Designing a minibinder against a hemerythrin domain-containing protein

The site on this hemerythrin domain-containing protein from Paracoccaceae poses a problem of mixed chemistry. Its largely helical surface sets methionines and aromatic rings among acidic and basic side chains, so a binder has to cover greasy patches without stranding the charges beside them. Everything said here about structures and binding comes from computation, not measurement.

Target sequence: MQLDLAKRTGLPDALRVLVEAYPRETWEAHPNFDQLTQFWLDRHLMFRQMLAALTGGTEDFLDGQIDARDYAQEIGRMGQAMLQELHSHHSIEDAHYFPVLARQDARLDRGFEMLDRDHHALGEAMQSFADCANTLLPALAKDGRREAGAMGTELVRFHRFLDRHLQDEEELVVPVLLKYAPPEFRR

Starting binder, 63 residues: MNLKEAKTKEEWIKAFEEYSKELDEKIEEGIEEGLSKKEILNKVIAIFSILELIIFILLQKFK

The predicted pose of the binder on its target:
Amino acid sequence: MQLDLAKRTGLPDALRVLVEAYPRETWEAHPNFDQLTQFWLDRHLMFRQMLAALTGGTEDFLDGQIDARDYAQEIGRMGQAMLQELHSHHSIEDAHYFPVLARQDARLDRGFEMLDRDHHALGEAMQSFADCANTLLPALAKDGRREAGAMGTELVRFHRFLDRHLQDEEELVVPVLLKYAPPEFRR
Amino acid sequence: MNLKEAKTKEEWIKAFEEYSKELDEKIEEGIEEGLSKKEILNKVIAIFSILELIIFILLQKFK
């Protein structure tokens, strides 16, 4: 069973017991699918969209579609927002969501351990992105094309890590919310 | 809604519902105006942050 974020291509079969009973297409119609669940999923979509915007901005700069000033403003503003919001999201999950969810079905214990490891790997990826941005931003005062190329490579890797993690996290978490409706999350 | 005025669990839940509605409206307005996904995202980031703060308060203060 492959649990490593860098090598994983999907939620491992041993961890799919609940998502097979509650496939994605059935989530929104389920009686226990509530505003918290919807918000949590919308938050994940937002992070994917933030990364897509940063990647698109880097490509636009390298293709000459935006100048260095506009690119620097976009990377600085959107990059900082992404790091702040993603860190906050993971902190709330680690402190308040995952401890409750991990107790609901012992068959998923290794799944929630996997998600904890994912958050550590993403924390390292977030730091690597921040380091890359801190090199890029001063470089844009001169040329910055080499550093923007490095940022593009960094964003591809980060997007793959984030998207893999978010897809597997959703398939572990949402079925638990639907099946068990833990009272800690009820309005 | 003024978040500093919310005191009870029900008031915080109402704040969540109000900001959730505002989020949906801003997204729909952006789509109707023809804004790009990046432009819509820029308009709603703060609302997402407010919603997550409300959830944090609900989970922390009203266990």

Each step makes swaps in the binder and is compared with the parent sequence, the best design up to that point. The first parent is the starting binder, which has no reliable predicted placement on the target.

Step 1. The swaps are E to D at position 10, in the binder's first helix, and F to E at position 48, in its second. Neither old residue has assignable contacts. Predicted affinity following these swaps turns out lower. Shortening one acid and adding another leaves the binder without a settled position.

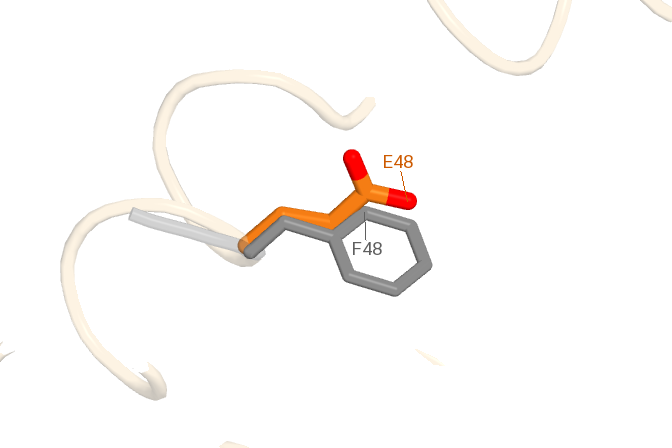
F to E at position 48, with no target residue near enough to draw; close-ups show old side chains in gray, new ones in orange and target residues in blue. Throughout, dashed lines are the polar contacts of just the one model drawn; the discussion ignores those that don't recur across predictions.

Step 2. I to M at position 45 comes with Q to M at position 60, both second-helix residues without known partners. The pair versus the parent sequence: weaker in the prediction. Methionine is flexible and nonpolar, but no dependable interface emerges to explain its effect.

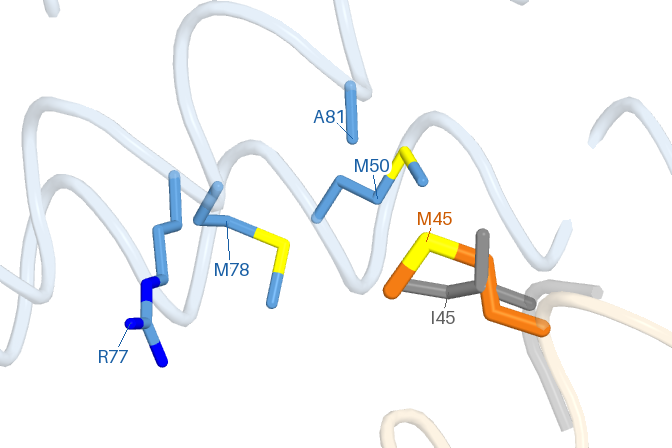
I to M at position 45, with target M50, R77, M78 and A81.

Step 3. F to N at position 48 and L to Y at position 51 replace hydrophobic residues about a helical turn apart, neither with established contacts. On the matter of these swaps, modelled binding suffers. The more polar variant remains unplaced, so the cause is unclear.

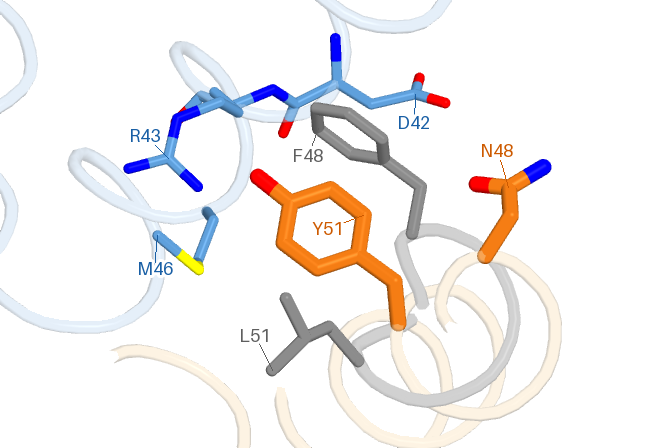
F to N at position 48 and L to Y at position 51, with target D42, R43 and M46.

Step 4. N to Y at position 42 accompanies I to A at position 45, again with no starting contacts to go on. Computed affinity turns out lower. The second helix gains a ring and loses a branched side chain, but the placement stays too uncertain to separate their effects.

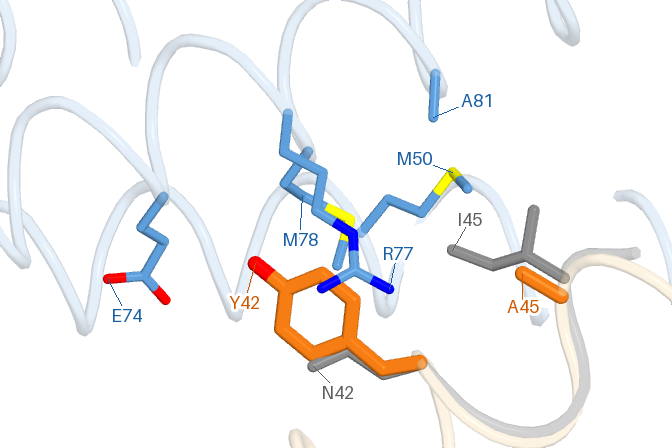
N to Y at position 42 and I to A at position 45, with target M50, E74, R77, M78 and A81.

Step 5. The swaps are K to I at position 38 and F to Y at position 48, neither of which has a defined partner. This variant versus the parent sequence: roughly equivalent in predicted binding. Removing a charge and adding a hydroxyl yields no reliable docking, and the parent is kept.

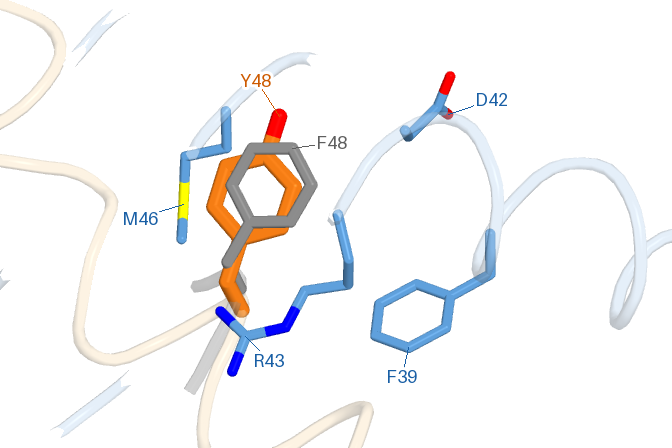
F to Y at position 48, with target F39, D42, R43 and M46.

Step 6. F to Q at position 48 joins L to M at position 51, with the old residues' contacts still unknown. As for these swaps, expected binding suffers. The neutral amide and flexible thioether give no trustworthy complex from which to read a reason.

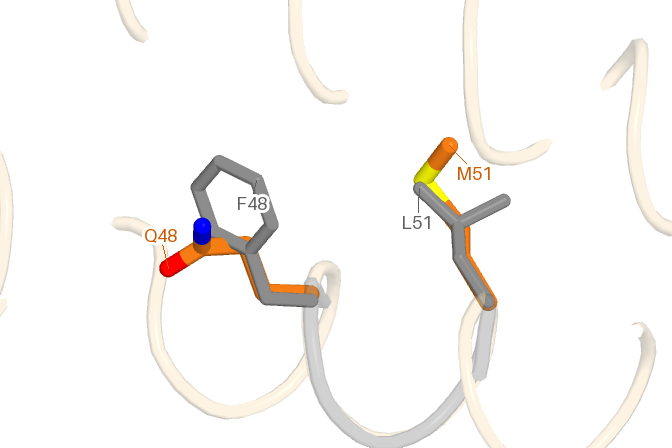
F to Q at position 48 and L to M at position 51, with no target residue near enough to draw.

Step 7. L to F at position 51 and E to W at position 52 replace neighbours that have no assigned contacts. Predicted affinity following the swaps turns out lower. The added aromatic bulk does not settle the binder, and the starting sequence remains the parent.

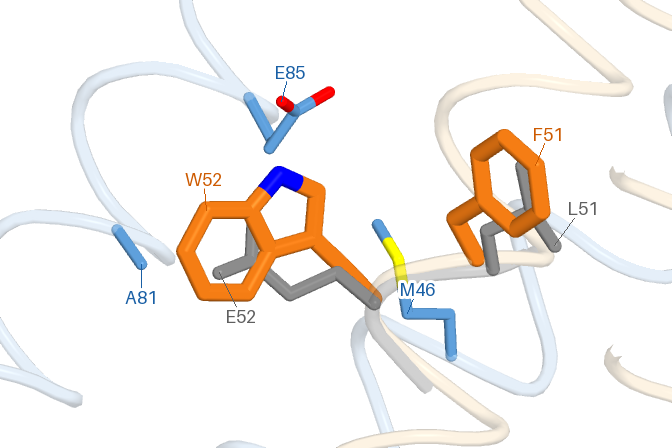
L to F at position 51 and E to W at position 52, with target M46, A81 and E85.

Step 8. N to Y at position 42 is combined with F to E at position 48, both old residues lacking known partners. The combination versus the parent sequence: far stronger in the prediction, and it becomes the parent. The binder now docks convincingly. Its Y42 lies against target R77 and M78, while its E48 forms a salt bridge with target R43 and rests on M46. A broad ring and a complementary charge plausibly fix the helix together. Each swap appears with another companion in a losing design (steps 1 and 4), so either they need each other or those companions mask their benefit.

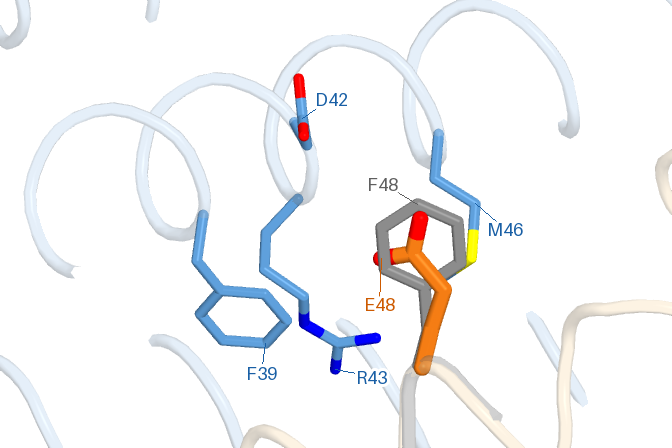
F to E at position 48, with target F39, D42, R43 and M46.

Step 9. The swaps are I to Q at position 13 and E to D at position 48. Binder I13, in the first helix, rests on target R187, and E48 engages target R43 and M46. On the matter of this pair, modelled binding suffers greatly. Q13 only grazes R187. D48 keeps the salt bridge and packing but sits near target E85, a like charge. Lost packing, repulsion or both may be responsible.

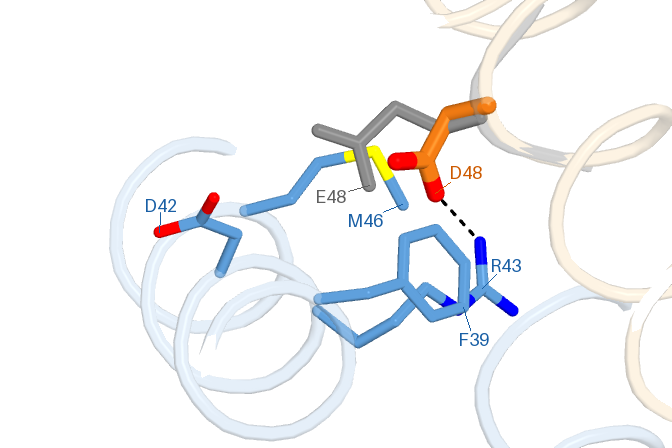
E to D at position 48, with target F39, D42, R43 and M46.

Step 10. E to K at position 48 replaces a partner of target R43 and M46, and L to F at position 51 enlarges a residue lying on target F39. Computed affinity turns out far lower. The binder loses its defined placement. Lysine would be expected to repel R43, though crowding by the new ring may contribute.

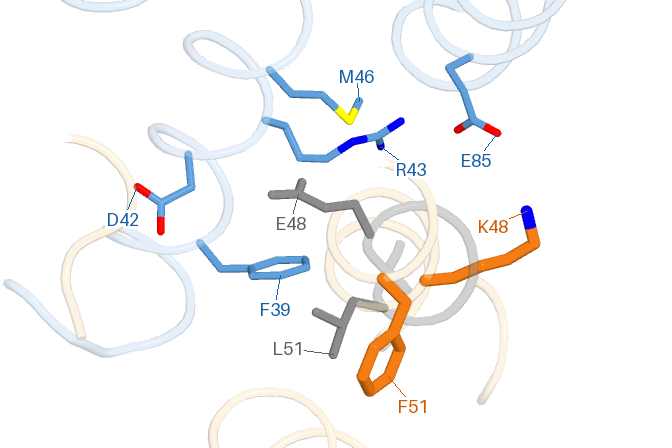
E to K at position 48 and L to F at position 51, with target F39, D42, R43, M46 and E85.

Step 11. Y to F at position 42 takes the hydroxyl from the ring against target R77 and M78, and E to R at position 48 reverses the charge facing target R43. These swaps versus the parent sequence: far weaker by prediction. No reliable docking survives. Repulsion from R43 would fit step 10, but the missing hydroxyl cannot be excluded.

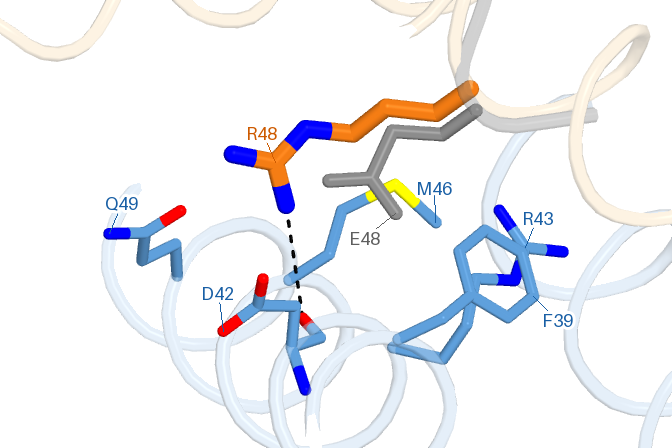
E to R at position 48, with target F39, D42, R43, M46 and Q49.

Step 12. Y to A at position 42 removes the ring on target R77 and M78, while S to T at position 49 alters a residue hydrogen-bonded to target E85. Here, expected binding suffers severely. The placement becomes uncertain. Alanine cannot cover the same surface, and threonine's extra methyl may misdirect its hydroxyl.

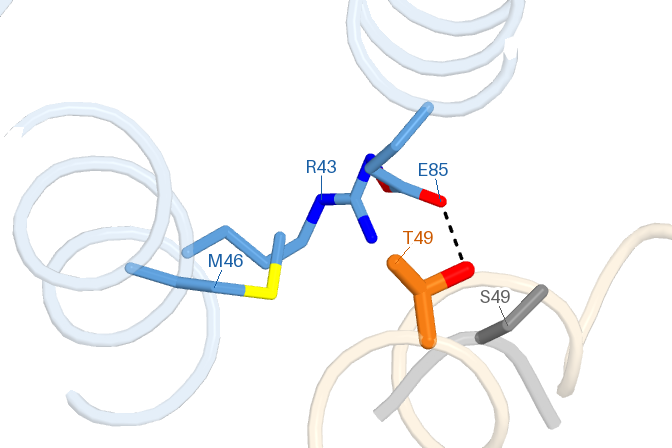
S to T at position 49, with target R43, M46 and E85.

Step 13. Y to F at position 42, the contact with target R77 and M78, is paired with E to M at position 52. Binder E52 lies among target F39, R43, H89 and I92, making a salt bridge to R43 and a hydrogen bond to H89 despite the nearby acid E85. Predicted affinity turns out far lower. The variant has no dependable position, perhaps because methionine cannot replace those polar bonds. F42 is shared with step 11, however, and may also cost something.

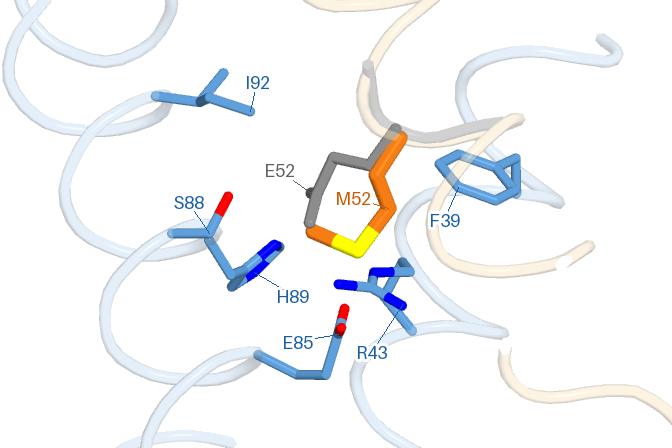
E to M at position 52, with target F39, R43, E85, S88, H89 and I92.

Step 14. The swaps are I to Y at position 13, which touches target R187, and I to K at position 50, which has no persistent target contact. The pair versus the parent sequence: stronger in the model, and both are carried forward. Binder Y13 also rests on R187, and binder E10 gains a salt bridge to it. The ring may help hold this loop arginine in place. K50 still has no steady partner, though an indirect benefit is possible.

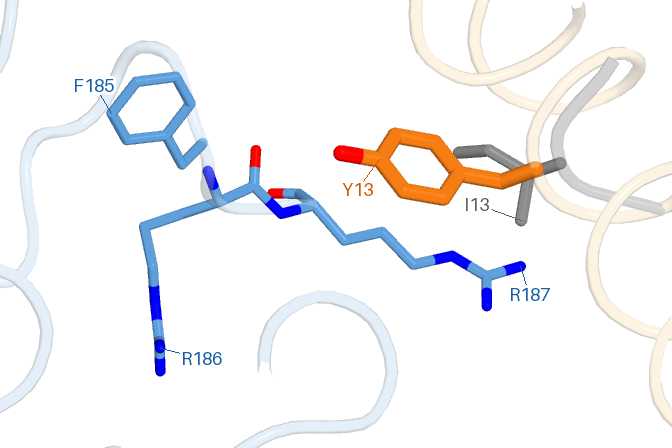
I to Y at position 13, with target F185, R186 and R187.

Step 15. I to V at position 55 trims a residue touching target L36, F39 and Y97, and Q to S at position 60 shortens one lying on target H96. On the matter of these swaps, predicted binding improves, and both enter the parent sequence. V55 retains only F39 and S60 scarcely reaches H96, but binder Y13 and F16 now meet target L36. The smaller side chains may let the first helix settle closer.

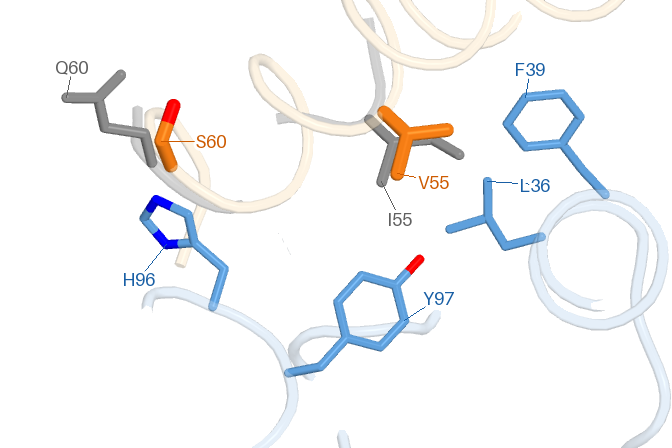
I to V at position 55 and Q to S at position 60, with target L36, F39, H96 and Y97.

Step 16. L to K at position 23 changes a first-helix residue with no lasting target contact, and F to S at position 56 removes a ring lying on target I92 and H96. Computed affinity turns out far lower. The docking is no longer reliable. Serine probably leaves that patch uncovered, and lysine may disturb the binder's own fold.

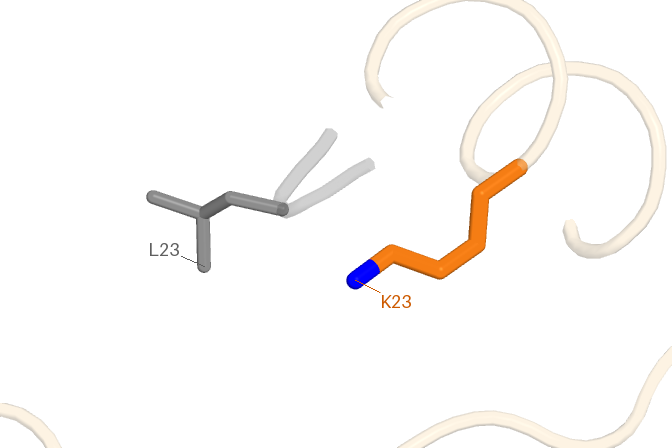
L to K at position 23, with no target residue near enough to draw.

The best design comes from step 15 and is predicted to bind far better than the start, with a well-defined interface. It carries Y13, Y42, E48, K50, V55 and S60.

Final binder: MNLKEAKTKEEWYKAFEEYSKELDEKIEEGIEEGLSKKEILYKVIAIESKLELIVFILLSKFK

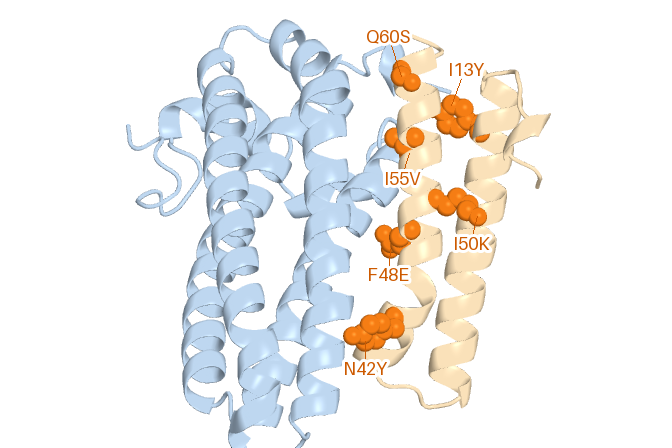
The final complex, with the target pale blue, the binder pale orange and side chains that differ from the start as orange spheres.

The predictions favor a second helix that alternates packing with well-placed polar groups, although paired swaps leave individual contributions uncertain. At its centre, they favor glutamates at binder positions 48 and 52 for target R43, and serine at 49 for target E85. Tyrosine at binder position 42 covers target R77 and M78, with binder L41 and I45 on target M50 and M78 and binder K38 paired with target E74. Further along, binder L51 and V55 meet target F39, F56 covers target I92 and H96, and L59 reaches target H96, Y97 and F185.

On the first helix, the models favor aromatic residues at positions 13 and 16 against target L36, with binder K9, E10, Y13 and E17 gathered around target R187. Smaller side chains at binder positions 55 and 60 are favored together. Once the binder is docked, the predictions disfavor designs with a positive charge or shorter acid at 48, those that lose the tyrosine at 42 or the acid at 52, and those that put polar residues in place of the packing side chains at 13 or 56.